Engineer: How does a nanobody grip a surface made mostly of valine, isoleucine, leucine and glycine, with few charges to pair with? That is the problem at this site on a polyketide cyclase from Actinomycetes.

The target sequence is: MTWYPLDPADDAFLRTAPAITTKVIEVPVPVETLWQALAADDAVVSWGPGATKVRWQGERPYGVGTIREVTVGGAVTVREKFYRWDENERMTFAVTESTKPGIRRFAEDYVVESTPTGSKLTWTVAVEVAKFAGPSAVIVKQGLSLAVGSMINGLKKKLEAR

The starting nanobody is: QVQLVETGGGLVQPGGSLRLSCTASGFTFNDYGMHWVRQAPGKGLEWLSGIMAKTDVTFYADSVKGRFTISRDNAKNTLYLQMNSLQPDDTAVYFCAKSAGFFFPFVPDYWGQGTQVTVSS

The predicted pose of the binder on its target:
Amino acid sequence: MTWYPLDPADDAFLRTAPAITTKVIEVPVPVETLWQALAADDAVVSWGPGATKVRWQGERPYGVGTIREVTVGGAVTVREKFYRWDENERMTFAVTESTKPGIRRFAEDYVVESTPTGSKLTWTVAVEVAKFAGPSAVIVKQGLSLAVGSMINGLKKKLEAR
Amino acid sequence: QVQLVETGGGLVQPGGSLRLSCTASGFTFNDYGMHWVRQAPGKGLEWLSGIMAKTDVTFYADSVKGRFTISRDNAKNTLYLQMNSLQPDDTAVYFCAKSAGFFFPFVPDYWGQGTQVTVSS
């Protein structure tokens, strides 16, 4: 199995990436319950379409420096290294390695907030592809928006079901 | 040598249906996500639909959801797009695209030549 390194990504990248999408959902659960779904041992797989495997490296508690491996479509595995972990408020990671080439930088940011009726997730996904051409950029942005939208709706449905 | 060849385009009346095919060669088809993209006259590229490798999880743009169905036949190395309830604004050249590997985000490394779909009353 070959691992391809990605370039470092940070908060500036979350604002300036060639392809960025932000999705927002509100759910009728406390912020702690929303956070637990994001940080669960089976996170992503339990609510995200197309995620087939997740493995957290190391033991709880999770935090800055924690690496989560996620397999998508049974075909590609990425290593997500958290560089921010504010319990019940915000988690942020950069992808450091992938089993497939083609991505230069990739980062995700999850902000959770309490609301009068439950909680709110604001999820930002930022990506830069290794070979980037004008028309391809438009397609990457569109595909990213729809993929992240599908994932966040899966999370919403999971949290709304009892 | 990677090749993607689209077929099945043509002229259809509003409300009609067409099925597009994309025959792939030169790579292990089942290992890669595949996508349909179109370009209407004088417009930019529009991503329509994608299907993941192995799990066959599908995604659709709002403009085609409920009307178009993406599918794949790994034994025939062929990607399909079933298009129903076609309207004049669906007139475009339709392209098949191969992902470089990771569906999310979509990174096209090869495209077909396209097939023309014309919806005209």

Analyst: Every structure and binding outcome here is a computed prediction, with no laboratory measurement behind it. Numbering runs sequentially along each chain, without an antibody scheme. Initially, binder framework residues Val37, Leu45, Trp47 and Trp111 gather around Ile139 on a target helix, while CDR2 and CDR3 cover neighboring surfaces. Each variant is compared with the baseline, the best design so far.

Engineer: What comes of tyrosine in place of Phe103 and isoleucine in place of Pro105, both in CDR3?

Analyst: The pair is predicted to strengthen binding and becomes the baseline. Phe103 has no steady contact, whereas tyrosine hydrogen-bonds to the backbone of target Pro49 and rests against Val72. Isoleucine keeps proline's contacts with target Ile103 and Val127 and adds target Phe106. Either the new hydroxyl or the extra nonpolar contact could be responsible.

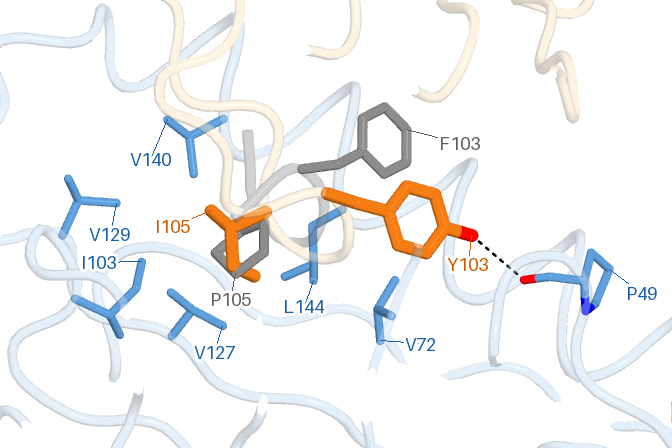
Tyrosine in place of Phe103 and isoleucine in place of Pro105, old side chains gray and new orange, with target residues including Pro49, Val72, Ile103 and Val127 in blue. Only one of the repeated predictions is pictured each time, with dashes for its possible hydrogen bonds; only those that persist from model to model count as bonds in the text.

Engineer: And arginine in place of Lys54 in CDR2, with serine in place of Tyr103?

Analyst: Predicted binding is about unchanged, so the baseline stays. Arginine extends lysine's contact with target Gly73 to Gly74 and Ala75. Serine gives up the hydrogen bond and only grazes target Val72 and Val76. A gain and a loss may be cancelling.

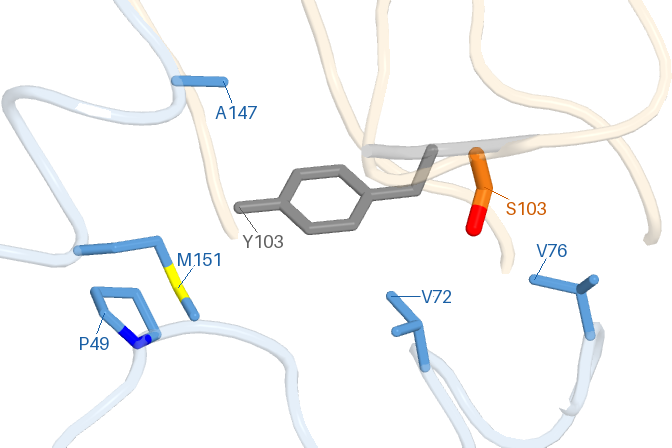
Serine in place of Tyr103, with target Pro49, Val72 and Val76.

Engineer: What about leucine in place of Asp31 in CDR1 and methionine in place of Val107 in CDR3?

Analyst: They are predicted to weaken binding greatly. In the baseline, Asp31 brushes target Ala75 and Val107 lies against target Pro135. The variant cannot be placed reliably on the target, so contacts cannot explain the loss.

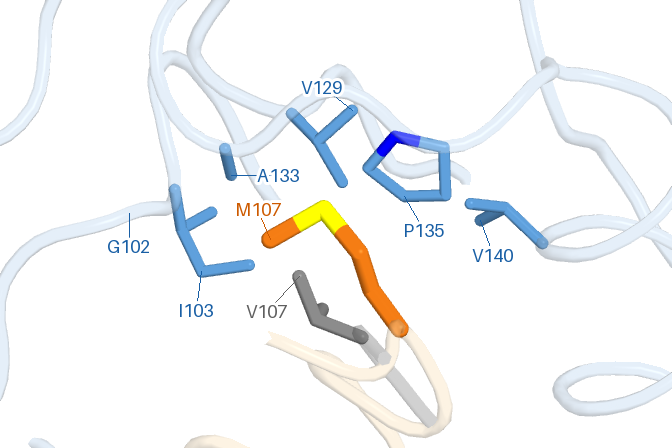
Methionine in place of Val107, with target Val129, Pro135 and Val140.

Engineer: Suppose CDR3 takes leucine in place of Ala100 and glutamine in place of Gly101.

Analyst: That is predicted to strengthen binding, and both mutations carry forward. Their own contacts hardly explain it: position 100 has no steady partner before or after, and position 101 merely goes from skimming target Val76 and Lys100 to skimming Val72 and Val76. Binder Pro108, however, leaves target Pro135 for Ser136 and gains a backbone hydrogen bond there, so the loop may settle differently.

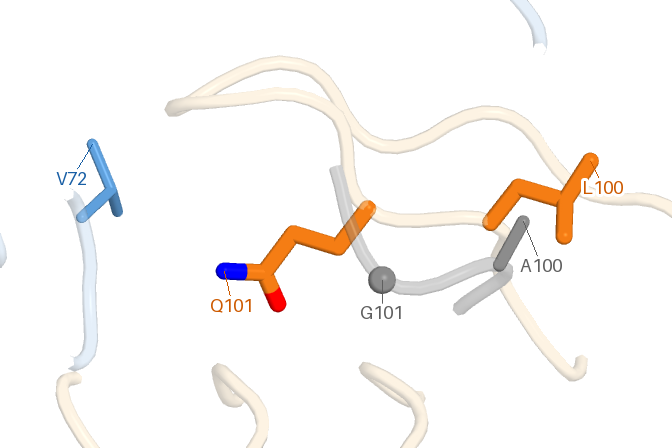
Leucine in place of Ala100 and glutamine in place of Gly101, with target Val72.

Engineer: How does tryptophan fare in place of both Phe59 in CDR2 and Val107?

Analyst: Binding is predicted to weaken sharply. Position 59 keeps target Ala147 but loses Ser150, while position 107 reaches beyond target Val129 to Phe132 and Val140. Elsewhere, binder Leu45 loses target Pro135, and backbone hydrogen bonds to target Gln142 and Ser136 disappear. The bulky rings may be displacing their neighbors.

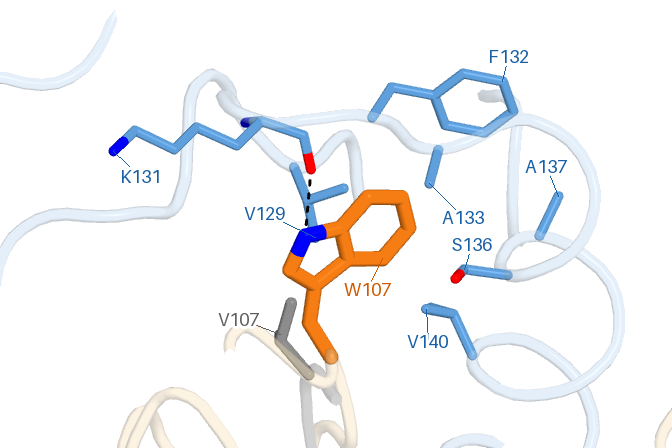
Tryptophan in place of Val107, with target Val129, Phe132 and Val140.

Engineer: What follows from serine in place of Val57 in CDR2 and tyrosine in place of Ile105?

Analyst: A large weakening of binding is predicted, and no dependable arrangement of the complex emerges. In the baseline, Val57 covers target Pro49 and Gly50, and Ile105 sits among target Phe106, Val127 and Leu144. Serine offers less nonpolar surface and tyrosine may be too large, but neither effect is isolated.

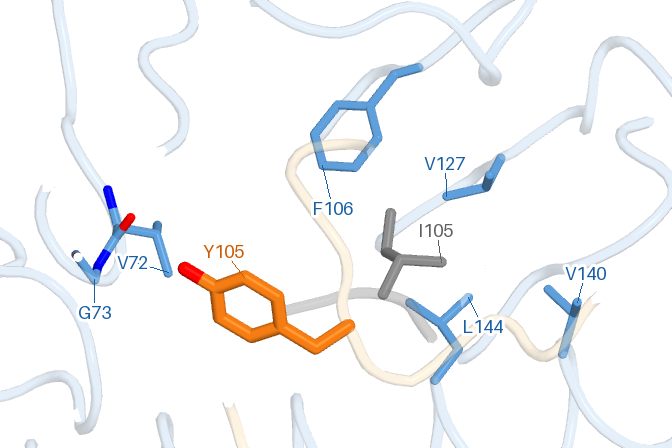
Tyrosine in place of Ile105, overlaid on the earlier design's pose, with target Phe106, Val127 and Leu144.

Engineer: Take asparagine in place of Phe59, with methionine in place of Phe104 in CDR3.

Analyst: This variant is predicted to weaken binding severely. Phe104 spans target Val125, Leu144, Ala147, Val148 and Met151, of which methionine retains only Met151. Asparagine reduces the contacts with target Ala147 and Ser150 to a light touch, and binder Pro108 loses its hydrogen bond. Removing the broad ring at 104 is a plausible cause, though both mutations shed contact.

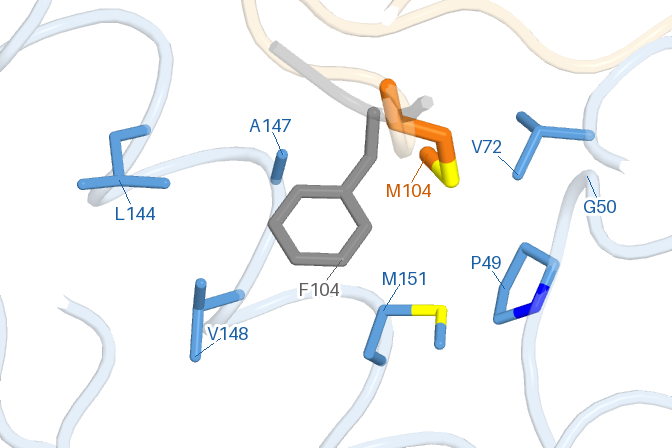
Methionine in place of Phe104, with target Leu144, Ala147, Val148 and Met151.

Engineer: What does leucine do in place of both Ala53 and Phe59 in CDR2?

Analyst: Together they are predicted to strengthen binding, giving a new baseline. Leu53 reaches target Gly73, where alanine has no stable contact. Leu59 holds target Ala147 and lets go of Ser150, suggesting that neither that contact nor an aromatic ring is essential. The credit cannot be divided between the leucines.

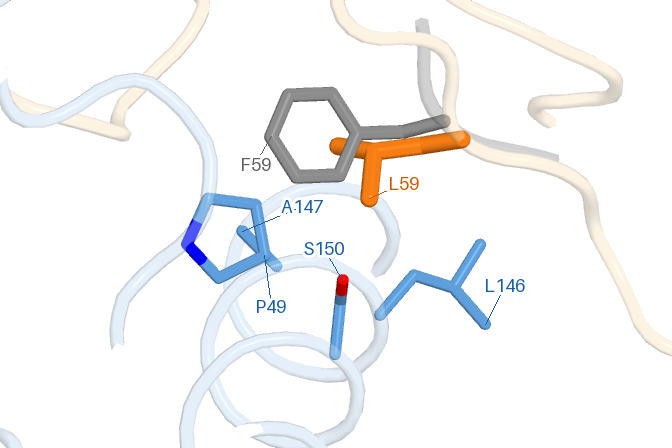
Leucine in place of Phe59, with target Leu146, Ala147 and Ser150.

Engineer: And leucine in place of Thr55 in CDR2, with asparagine in place of Tyr103?

Analyst: Predicted binding weakens markedly. In the current baseline, Tyr103 occupies a nonpolar pocket of target Val44, Val70, Val72, Val78 and Phe106. Asparagine keeps just Val72 and Phe106, and binder Phe104 loses target Val125, Leu144 and Ala147. Leu55 also drops threonine's faint contacts around target Gly50. Underfilling the pocket may matter, although the earlier serine variant suggests a small residue is tolerable before tyrosine sits this way.

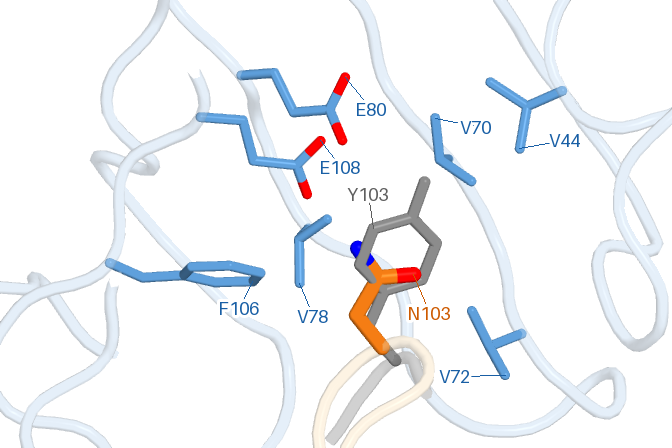
Asparagine in place of Tyr103, with target Val44, Val70, Val72, Val78 and Phe106.

Engineer: How about valine in place of Tyr103 and glutamate in place of Phe104?

Analyst: The combination is predicted to weaken binding drastically, leaving no trustworthy model of the complex. It removes one ring from the target's valine-lined pocket and another from the patch around target Leu144 and Val148. Burying a carboxylate there would probably be costly, but its share is unknown.

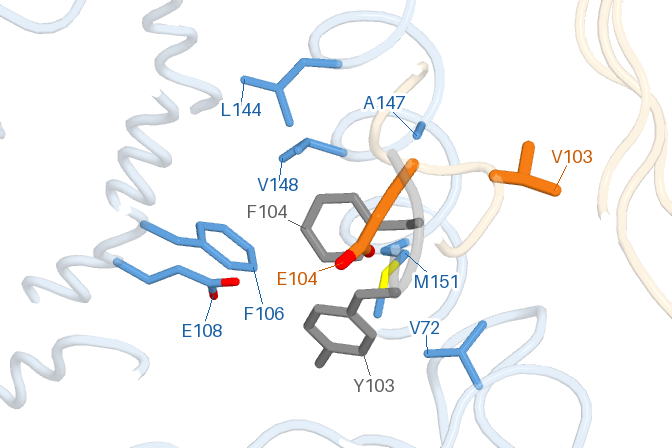
Valine in place of Tyr103 and glutamate in place of Phe104, with target Val72, Phe106, Leu144 and Val148.

Engineer: What happens with tyrosine in place of both Phe102 and Phe106 in the binder's CDR3?

Analyst: Binding is predicted to stay much the same, and neither is kept. Either ring at 102 lies along the target loop from Lys100 to Ile103, and either at 106 just brushes target Val140. Binder Met52 gains contact with target Val72. There seems to be room for the hydroxyls, with little benefit.

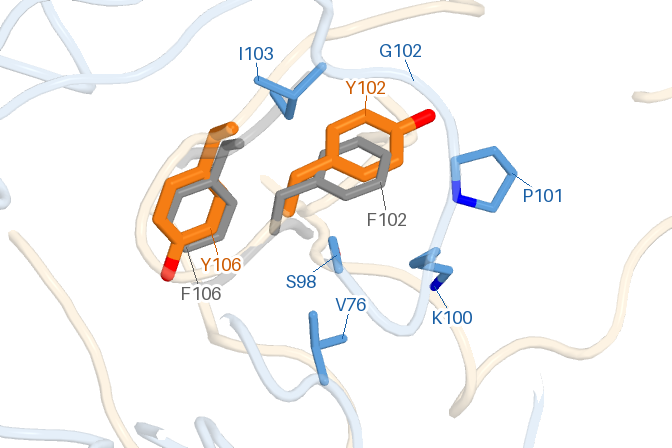
Tyrosine in place of binder Phe102 and Phe106, with target Lys100, Pro101, Gly102 and Ile103.

Engineer: Consider isoleucine in place of Val57 and proline in place of Ile105.

Analyst: These are predicted to weaken binding substantially. Ile105 touches target Phe106 and Val127, while proline finds no steady partner. Position 57 loosens from target Pro49. Binder Leu53 and Gln101 gain contacts, but Lys54, Phe104 and Pro108 lose some. Proline may constrain the loop unfavorably, though Ile57 could also contribute.

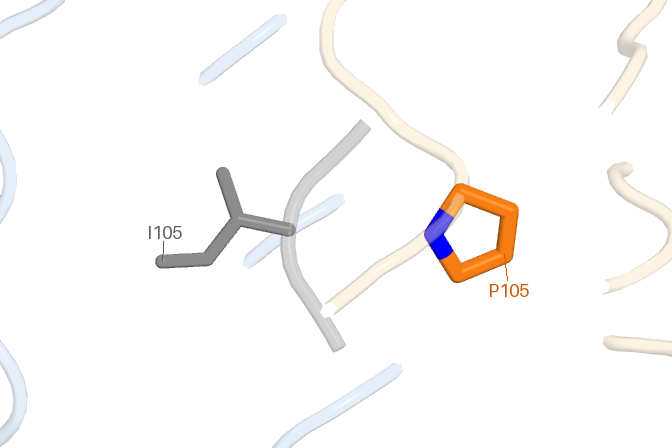
Proline in place of Ile105, with the old binder overlaid on the new pose.

Engineer: What if isoleucine in place of Val57 comes with threonine in place of Met52, also in CDR2?

Analyst: Much weaker binding is predicted. Threonine loses methionine's light touch on target Pro49 and Gly50, and Ile57 only skims them, whereas valine rests on Pro49. Binder Trp47 loses target Gly143, and Phe104 loses target Val125 and Leu144. Appearing in both of these variants makes Ile57 suspect, but neither isolates it.

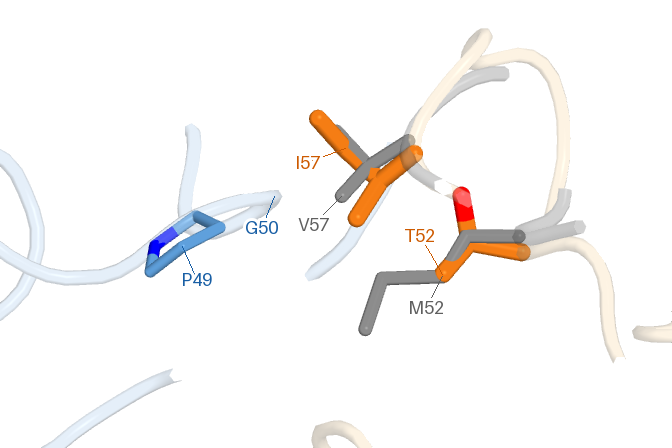
Isoleucine in place of Val57 and threonine in place of Met52, with target Pro49 and Gly50.

Engineer: And histidine in place of Leu59, with lysine in place of Tyr103?

Analyst: This pair is predicted to weaken binding. Histidine preserves the contact with target Ala147. Lysine forms salt bridges with target Glu80 and Glu108 and keeps Val72 and Phe106, but it leaves the other pocket valines and approaches the like charge of target Arg68. Binder Phe104 also loses target Leu144. The salt bridges apparently do not repay those costs.

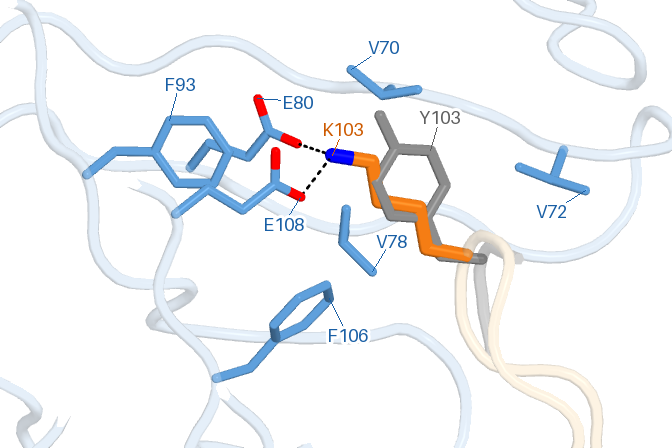
Lysine in place of Tyr103, with target Val72, Glu80, Phe106 and Glu108.

Engineer: What about phenylalanine in place of Val107 and threonine in place of Pro108 in CDR3?

Analyst: Predicted binding weakens steeply, and the nanobody's placement becomes uncertain. In the baseline, Val107 meets target Val129, and Pro108 lies against target Ser136 and Ile139. Extra bulk or lost rigidity might unsettle the loop, but there are no reliable new contacts to judge by.

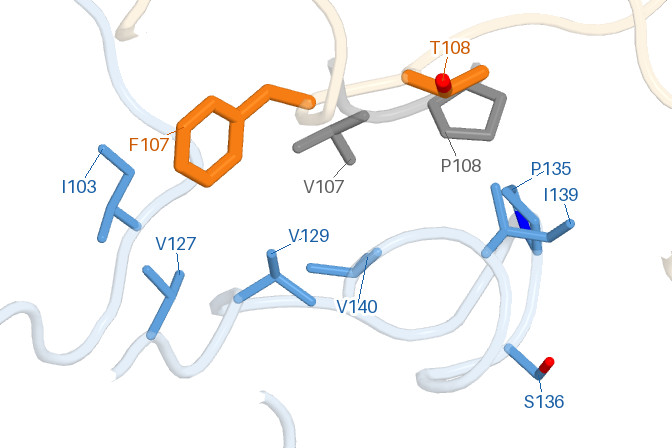
Phenylalanine in place of Val107 and threonine in place of Pro108, with target Val129, Ser136 and Ile139.

Engineer: Which design comes out best?

Analyst: The one carrying Leu53, Leu59, Leu100, Gln101, Tyr103 and Ile105. It is predicted to bind far more strongly than the starting nanobody, with moderate confidence in the modelled interface.

Its sequence is: QVQLVETGGGLVQPGGSLRLSCTASGFTFNDYGMHWVRQAPGKGLEWLSGIMLKTDVTLYADSVKGRFTISRDNAKNTLYLQMNSLQPDDTAVYFCAKSLQFYFIFVPDYWGQGTQVTVSS

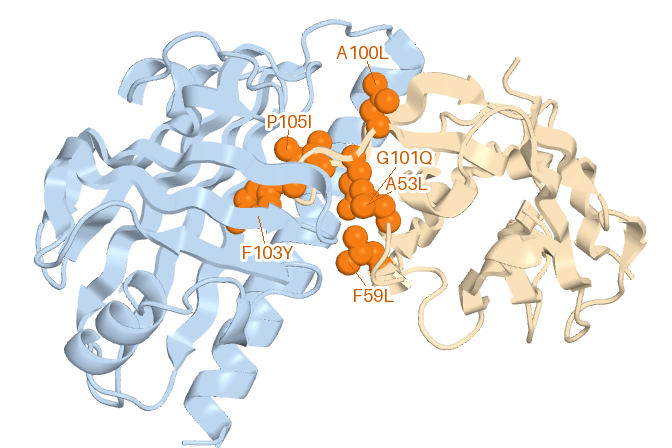
The whole final complex, target pale blue and binder pale orange, with side chains that differ from the start as orange spheres.

Engineer: So what does this target want from a binder?

Analyst: The predictions favor fitted, largely nonpolar side chains in CDR3: tyrosine at 103 for the valine-lined pocket, phenylalanine at 104 against the helix, and isoleucine at 105 beside target Phe106 and Val127. Position 102 accepts phenylalanine or tyrosine, and Leu100 with Gln101 may help indirectly. Around this core, they favor Val107 and Pro108, the framework cluster on target Ile139, and Leu53, Val57 and Leu59 in CDR2.

Since the mutations come in pairs, warnings about single positions are tentative. The predictions lean against charge at 103 or 104, losing the ring at 104, proline or tyrosine at 105, larger residues at 107, and serine or isoleucine at 57.